# Substitutions in a minibinder against a Kocuria DUF4913 protein

The target was a DUF4913 domain-containing protein from Kocuria, possibly a single domain of it: MDTDAVDDSTGEVADGGSEAQLWPSSEDFVSWVETTISALESLDVDSNMHWCPQWWDHPEAVDRLRALHLQQLVAMPTKDDPAGSLSSWWVDHWDRHAVVLFGRTGPFGQCRDGHVRREPLKLDTPPEDLQL

The starting design was a helical minibinder of 75 residues: QLDALFADTPEGRERLRERVRDILEVQGLDEAARQVAKGDYSRSELISALSSALDDAGRDSRSEYRRRIRRLAAQ

Modelled complex:
């Protein structure tokens, strides 16, 4: 009981290996998603674009958005690189993920009439002696 | 380079601190940059400062206009 001690003041487990999983924080990530999505102008109001207001309940979308957030942090301008990687982030990262995210067959594709919890792809149990 | 920049080591944290200060200075947020330069901030606090700067830097002057209109409409 007492030796399970973690940093209660932050509500996080103080384990050196697991701190990388909290990068960036959920609060910062949600703020970034909301800011980024609300500022989009390149998305036409075409009936074929798919979005879900409950985006956080789509694991693939969250994983893709997490990667985009992290990549954008490193794209910001600095004194020695005042352009940064801003254009590259849009062209090489955002645009490529957006095709999947907002596509008919993407993670939001079933949310046309409201949020639909995605059915997982079927998985069978592998043999116990499997080596990959 | 992401692993080297954001590694959870003393060296990675120092590189992150220097980068966050640099980015804040480029954005004209000099007081925040000075606080980052002198403070003993955790990795999480540095990342949070960077993420906040990103949210601000990702907007032009038109984004500030839209925020003002939304604030007025909410009153």
């Amino acid at each position: 009981m007492d030796t399970d001690a973690v940093d209660d003041s932050t509500g996080e487990v103080a384990d050196g290996g697991s701190e990388a999983q909290l990068w960036p924080s959920s609060e910062d990530f949600v703020s970034w998603v909301e800011t980024t999505i609300s500022a989009l102008e390149s998305l036409d109001v075409d009936s074929n674009m798919h979005w879900c207001p409950q985006w956080w309940d789509h694991p693939e979308a969250v994983d893709r958005l997490r990667a985009l957030h992290l990549q954008q942090l490193v794209a910001m301008p600095t004194k020695d690189d005042p352009a940064g990687s801003l254009s590259s982030w849009w062209v090489d990262h955002w645009d490529r993920h957006a095709v999947v995210l907002f596509g008919r067959t993407g993670p939001f594709g079933q949310c046309r009439d409201g949020h639909v919890r995605r059915e997982p792809l079927k998985l069978d149990t592998p043999p116990e002696d499997l080596q990959l | 380079q992401l692993d080297a920049l954001f590694a959870d080591t003393p060296e990675g944290r120092e590189r992150l601190r220097e980068r966050v200060r640099d980015i804040l200075e480029v954005q004209g947020l000099d007081e925040a940059a000075r606080q980052v330069a002198k403070g003993d901030y955790s990795r999480s606090e540095l990342i949070s400062a960077l993420s906040s700067a990103l949210d601000d830097a990702g907007r032009d002057s038109r984004s500030e206009y839209r925020r003002r209109i939304r604030r007025l409409a909410a009153q």

The site comprised a target loop around Trp23, a helix running through Asp28, Ser31 and Thr35, another bearing Leu70, Leu73 and Val74, and a loop from Met76 to Lys79. Binder helices 1, 2 and 4 lay against it.

Nothing was measured at the bench; all structures and effects on binding were model predictions. Each mutant was made from the best binder so far, called the parent sequence, and compared with it.

## Contacts on helices 4, 1 and 2

Asp55Pro came out behind in the prediction. Binder Asp55, in helix 4, had hydrogen-bonded to target Ser31, and the mutant could not be placed reliably. Proline cannot make that bond and lacks the backbone NH a helix needs, so either defect may have mattered.

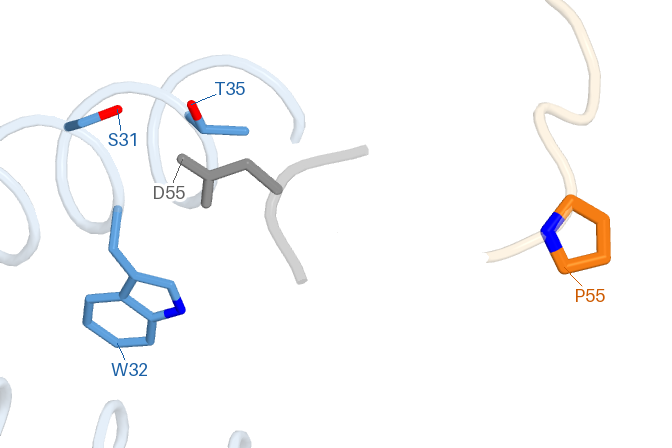
Asp55Pro overlaid on the parent's pose near target Ser31, Trp32 and Thr35, with the old side chain gray, the new one orange and target residues blue. Here and below, any dashes link polar atoms that lie close in one sampled model; the discussion ignores those that don't recur across predictions.

Phe6His was strongly disfavored by the calculation. In binder helix 1, Phe6 had rested against target Trp23, Leu70 and Val74, whereas the mutant found no dependable position. Histidine's smaller, polar ring probably suited this greasy patch poorly.

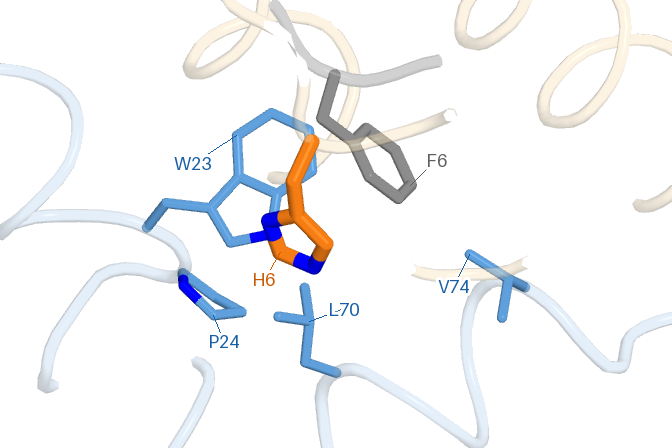
Phe6His overlaid on the parent's pose beside target Trp23, Leu70 and Val74.

Glu25Gln was much less likely to bind, by the model. Glu25, in binder helix 2, had lain along target Lys79 and formed a salt bridge with it. Glutamine keeps the shape but drops the charge, and the mutant's placement became uncertain, suggesting that the charge mattered.

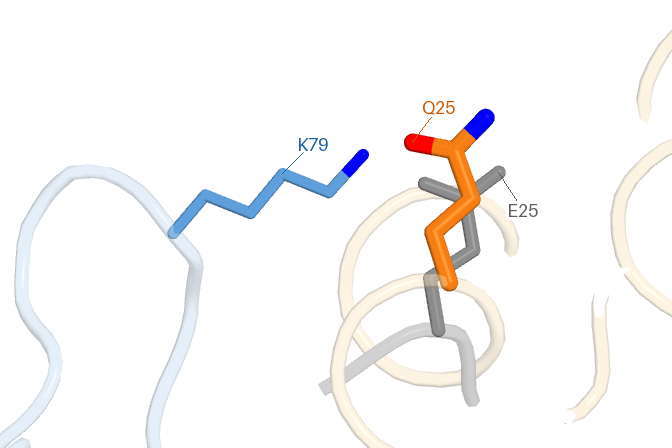
Glu25Gln overlaid on the parent's pose next to target Lys79.

## Around target Leu22 and Leu70

Leu46Met with Ile47Leu, both in helix 4, came out ahead in the prediction and became the parent sequence. Binder position 46 made no lasting contact before or after. Ile47 had met target Trp23 and Pro24; Leu47 kept Pro24 and reached Leu22, Leu70 and Leu73 instead of Trp23. The binder shifted, adding contacts such as its Phe6 with target Leu22 and losing some at its Leu50 and Leu54. Leucine, branching farther from the backbone, may have fitted better, though neither substitution was tested alone.

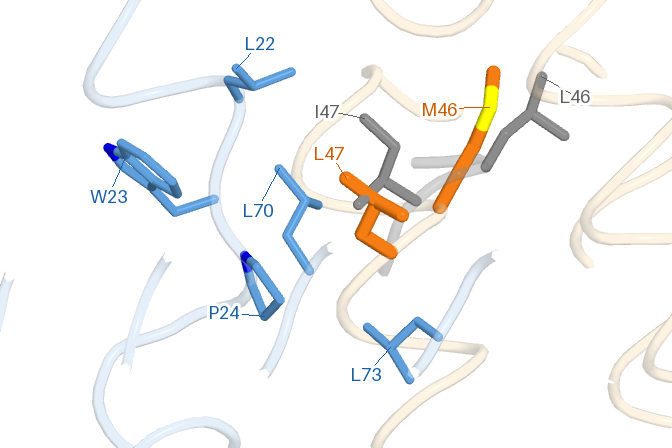
Ile47Leu and Leu46Met with target Leu22, Trp23, Pro24, Leu70 and Leu73.

The calculation disfavored Phe6Glu. The binder's phenylalanine had covered target Leu22, Leu70 and Val74, and glutamate held none of them. As with histidine, a polar group seemed a poor replacement on a hydrophobic surface.

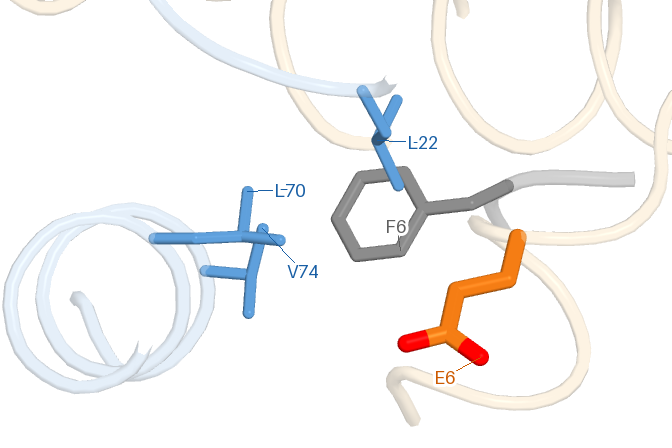
Phe6Glu near target Leu22, Leu70 and Val74.

Together, Phe6Tyr, Asp8Asn, Asp22Glu and Leu54Val fell far behind in the prediction, with no trustworthy arrangement of the complex. Tyrosine added a hydroxyl at the hydrophobic patch, glutamate lengthened a binder residue fitted against target Thr78 and Lys79, and valine shortened one touching target Met76. The binder's loop residue Asp8 had only grazed target Ser18. No single cause could be separated.

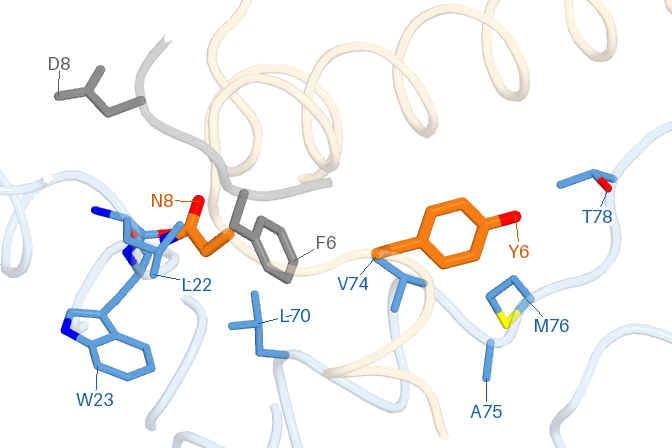
Phe6Tyr and Asp8Asn overlaid on the parent's pose, with target Leu22, Trp23, Leu70 and Val74.

## Along target residues 21 to 35

Ser52Arg plus Asp55Thr was more likely to bind, by the model, and was carried forward. Binder Ser52 had scarcely reached target Asp28, while arginine lay against it and formed a salt bridge. Binder Thr55 gave up the hydrogen bond to target Ser31, only brushing that residue and Thr35. The charge pair offered one explanation, but the substitutions were not separated. Losing the Ser31 bond was evidently tolerable, which made helix disruption the likelier problem with proline.

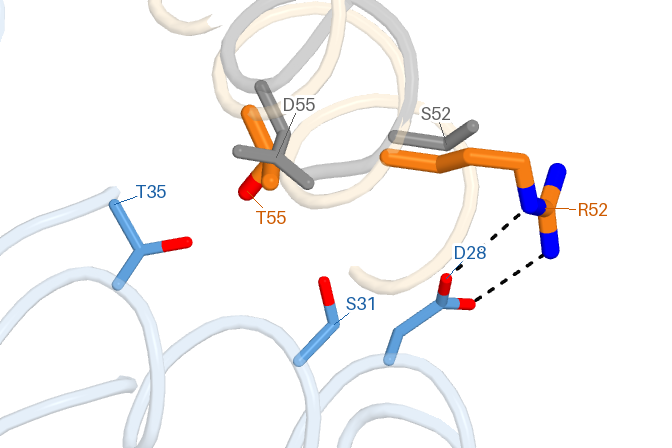
Asp55Thr and Ser52Arg facing target Asp28, Ser31 and Thr35.

A mutant carrying Leu5Trp, Glu25Tyr, Arg43Met and Ser44Phe was heavily disfavored by the calculation. Binder Trp5 kept the contact with target Val74, but Tyr25 lost the Lys79 salt bridge and Met43 let go of target Leu22. Binder Phe44 met target Leu22 and Trp23, sacrificing serine's hydrogen bond to the Trp23 backbone. The binder moved, and its Asp22 also left target Lys79. New contacts from binder Arg19, including a salt bridge to target Asp81, apparently did not compensate.

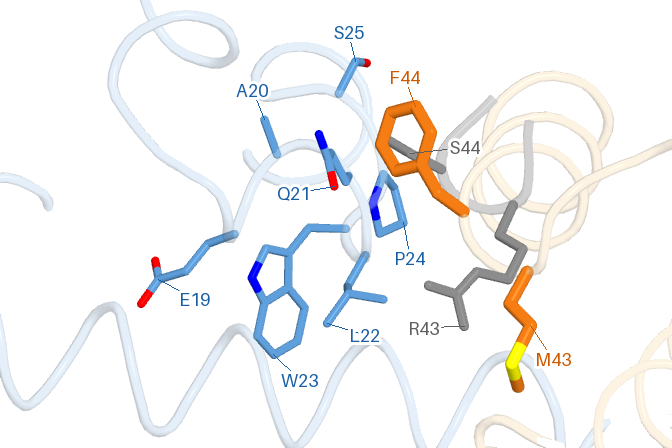
Ser44Phe and Arg43Met along target Gln21, Leu22 and Trp23.

Ser51Val left the binder much less likely to bind, by the model, and without a settled position. Binder Ser51, in helix 4, had hydrogen-bonded to target His69 and touched Leu73. Valine removes the hydroxyl and adds branched bulk, probably a poor trade in a close polar contact.

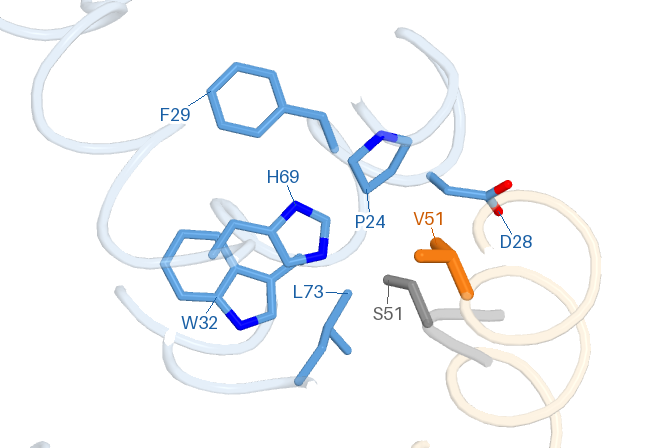
Ser51Val overlaid on the parent's pose among target Asp28, Trp32, His69 and Leu73.

Asp8Asn with Arg43Ala came out about level in the prediction, so the parent sequence stayed. Binder position 8 had no persistent contact either way, and Ala43 only skimmed target Leu22, where arginine had rested. That long side chain therefore seemed dispensable.

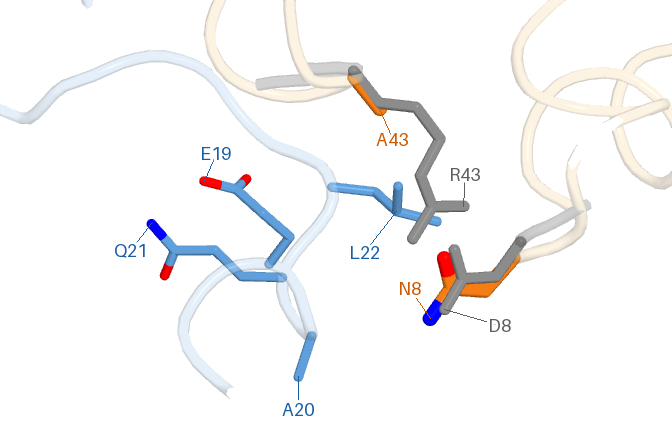
Arg43Ala and Asp8Asn near target Ala20, Gln21 and Leu22.

## Target Val74 and its surroundings

The combination of Leu2Ile, Asp8Gln, Ser48Ala and Leu54Ile ended far behind in the prediction and could not be docked with confidence. Binder Leu2 and Leu54 had touched target Val74 and Met76, respectively, and isoleucine changed their shapes. Alanine removed the hydroxyl through which binder Ser48 had bonded to the backbone of target Ser25; Asp8 had lacked a regular partner. Any of these changes could have contributed.

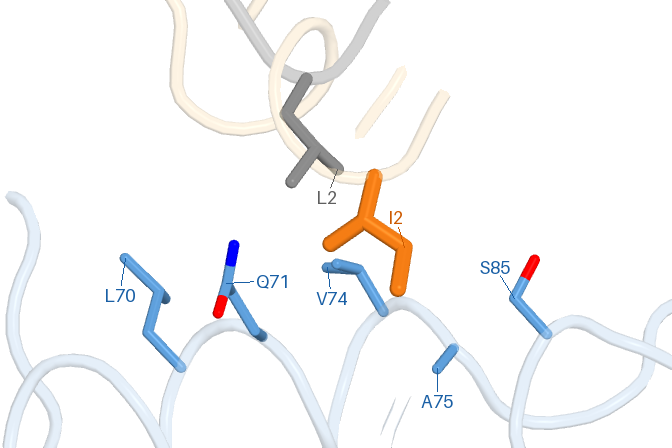
Leu2Ile overlaid on the parent's pose beside target Leu70, Gln71 and Val74.

Phe6Glu paired with Glu25Asp was disfavored by the calculation. Binder Glu6 again abandoned target Leu22, Leu70 and Val74. Binder Asp25 kept its charge but lost target Lys79, presumably for lack of reach. Phe6Glu had already trailed alone, so the cost of Glu25Asp was unclear, as was why this pair suffered less than Glu25Gln had.

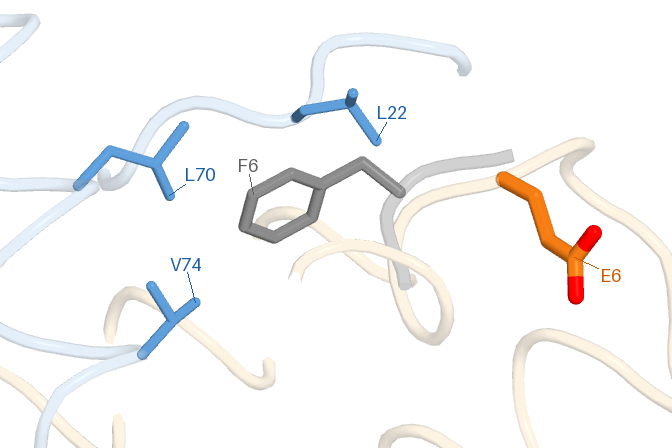
Phe6Glu with target Leu22, Leu70 and Val74.

## Helix 4 and target Thr35

With Asp8Asn, Lys38Arg, Arg43Ala and Gly58Ile, the binder was more likely to bind, by the model, and all were kept. Binder Asn8 lightly touched target Ala20, Ala43 kept only faint contact with target Gln21 and Leu22, and position 38, in helix 3, remained off the interface. Binder Ile58 settled against target Thr35, which glycine had not engaged. Asp8Asn and Arg43Ala had been neutral earlier, so Gly58Ile was a plausible contributor, adding nonpolar surface and replacing a poor helix former. It was never isolated from Lys38Arg, however.

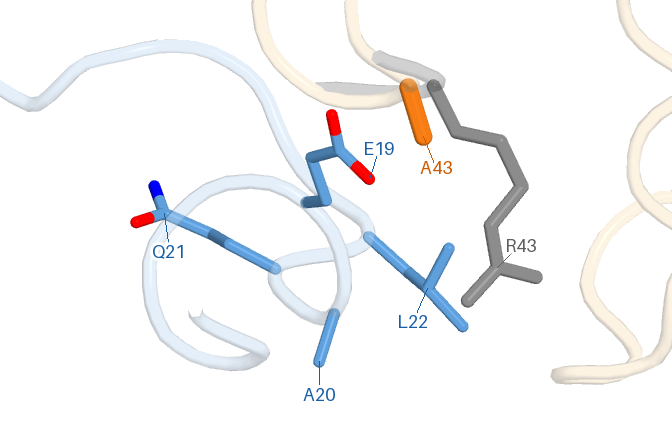
Arg43Ala beside target Ala20, Gln21 and Leu22.

Arg21Trp with Thr55Trp came out far behind in the prediction. Replacing binder Arg21 removed a positive charge near target Lys79 but made no stable contact. Binder Trp55 kept threonine's contact with target Thr35 and added a hydrogen bond. The binder shifted, however, separating its Leu47 from target Leu73 and its Ser44 from the target Trp23 backbone. The added bulk may have displaced helix 4.

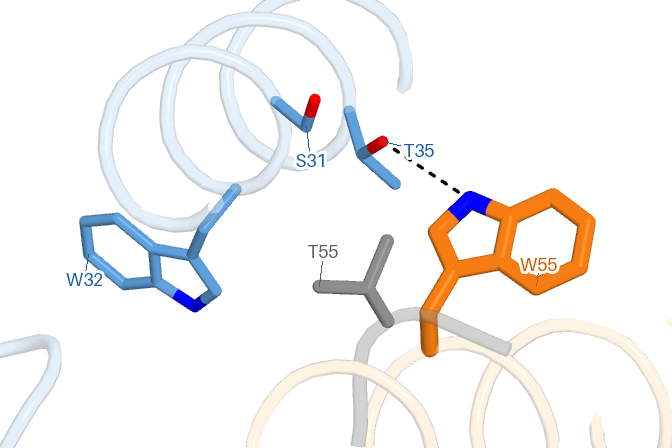
Thr55Trp against target Ser31, Trp32 and Thr35.

Ala53Gln and Arg66Lys, both in helix 4, together made binding less likely, by the model. Binder Ala53 had just grazed target Met76, and neither Gln53 nor either residue at 66 engaged the target steadily. Farther away, binder Asp22 lost its hold on target Lys79, and binder Glu25 its salt bridge. The local contacts did not explain why.

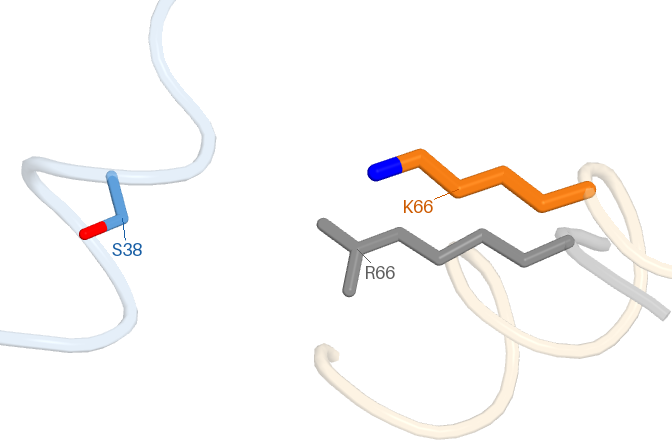
Arg66Lys near target Ser38.

The calculation disfavored Ile58His combined with Arg59Thr. Binder Ile58 had leaned on target Thr35, and Arg59 had hydrogen-bonded to target Ser31 and Thr35. Both replacements made only glancing contact with Thr35. Lost nonpolar contact, lost reach or both probably accounted for the decline.

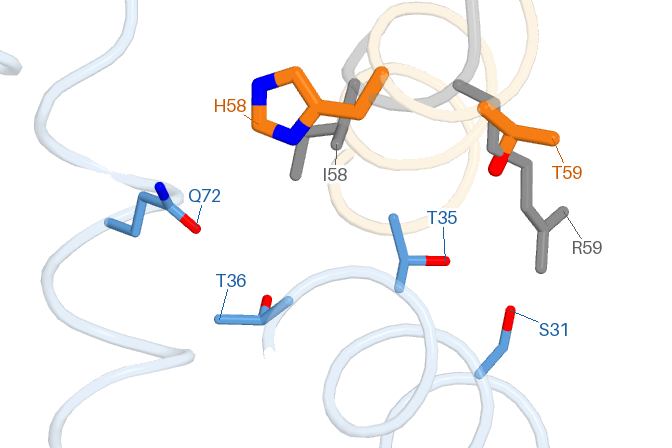
Ile58His and Arg59Thr with target Ser31, Thr35 and Thr36.

## Helix 4 across target Asp28 and Trp32

Arg52Ser, restoring the original residue, was favored by the calculation and gave the next parent sequence. The salt bridge to target Asp28 vanished and the binder repositioned. Its Phe6 and Asn8 formed backbone-to-backbone hydrogen bonds with target Leu22 and Ala20, respectively, while its Leu47 left target Leu70 and Leu73 and its Ser44 released the target Trp23 backbone. Arginine may have held the binder in a less suitable position. In this background, at least, its salt bridge was no net asset.

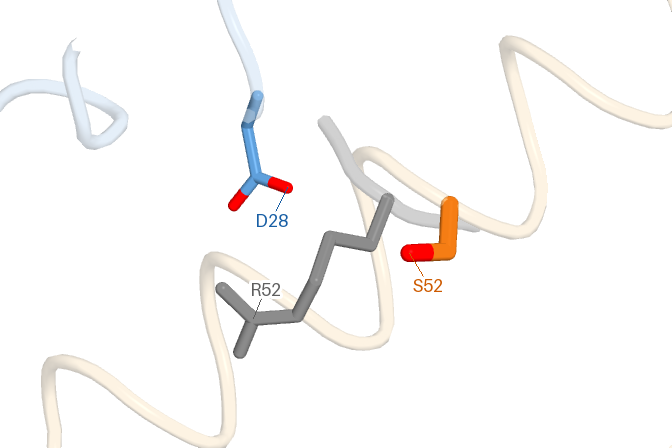
Arg52Ser opposite target Asp28.

Ser44Tyr, Leu54Gln, Tyr65Leu and Arg66Phe together were far less likely to bind, by the model. Binder Leu54 had nestled among target Trp32, Gln72, Leu73 and Met76; polar glutamine only brushed Gln72 and Leu73. Binder Tyr44 gained contacts with target Gln21, Leu22, Trp23 and Leu70, where serine had been free, while positions 65 and 66 lost marginal ones. The binder shifted and the backbone bonds from its Phe6 and Asn8 disappeared. An emptied pocket and a crowded loop were both plausible causes.

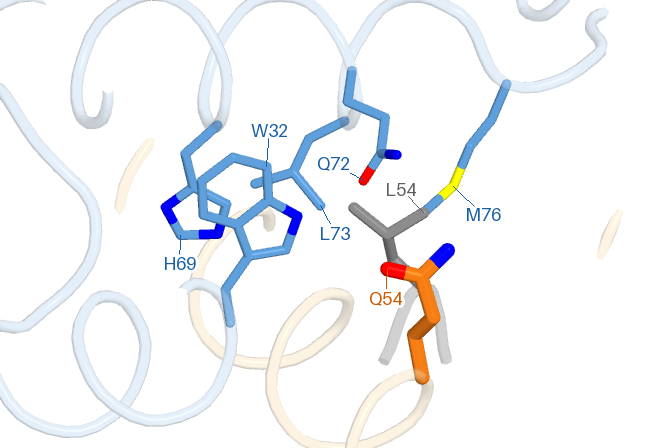
Leu54Gln among target Trp32, Gln72, Leu73 and Met76.

## The resulting interface

The best design was the Arg52Ser mutant, which came out far ahead of the start in the prediction, with a confidently modelled interface. It retained Asp8Asn, Lys38Arg, Arg43Ala, Leu46Met, Ile47Leu, Asp55Thr and Gly58Ile.

Its sequence was: QLDALFANTPEGRERLRERVRDILEVQGLDEAARQVARGDYSASEMLSALSSALTDAIRDSRSEYRRRIRRLAAQ

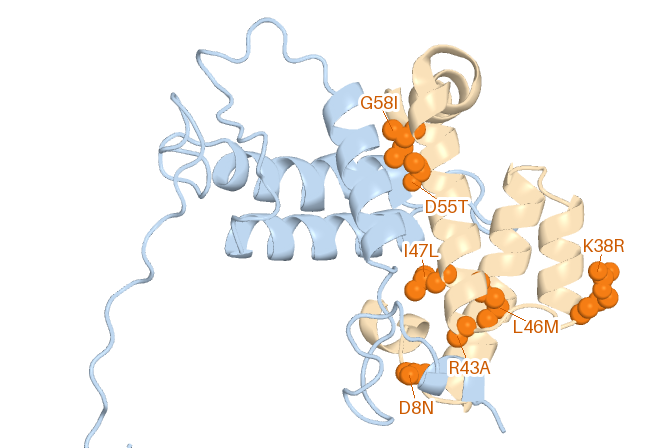
The final complex, with the target pale blue, the binder pale orange and side chains differing from the start as orange spheres.

The predictions favored hydrophobic coverage of the target's nonpolar patches: binder Leu2 and Phe6 over target Leu70 and Val74, binder Leu47 on target Leu22 to Pro24, binder Leu50 and Leu54 on target Leu73 and Met76, and binder Ile58 on target Thr35. Of these, only Phe6 was tested alone.

Among polar contacts, they favored a small hydroxyl at binder position 51 for target His69 and glutamate at 25 for target Lys79. The best model also paired binder Asp22 with the target Lys79 backbone, binder Arg59 with target Thr35, and the backbones of binder residues 6 and 8 with the target loop.

The calculation disfavored polar or charged replacements for binder Phe6, glutamine at 25, valine at 51 and proline at 55, and it ultimately preferred serine to arginine at 52. Large aromatics at binder positions 44 and 55, and replacements for Leu54, appeared only in disfavored combinations, so the case for avoiding them was less certain.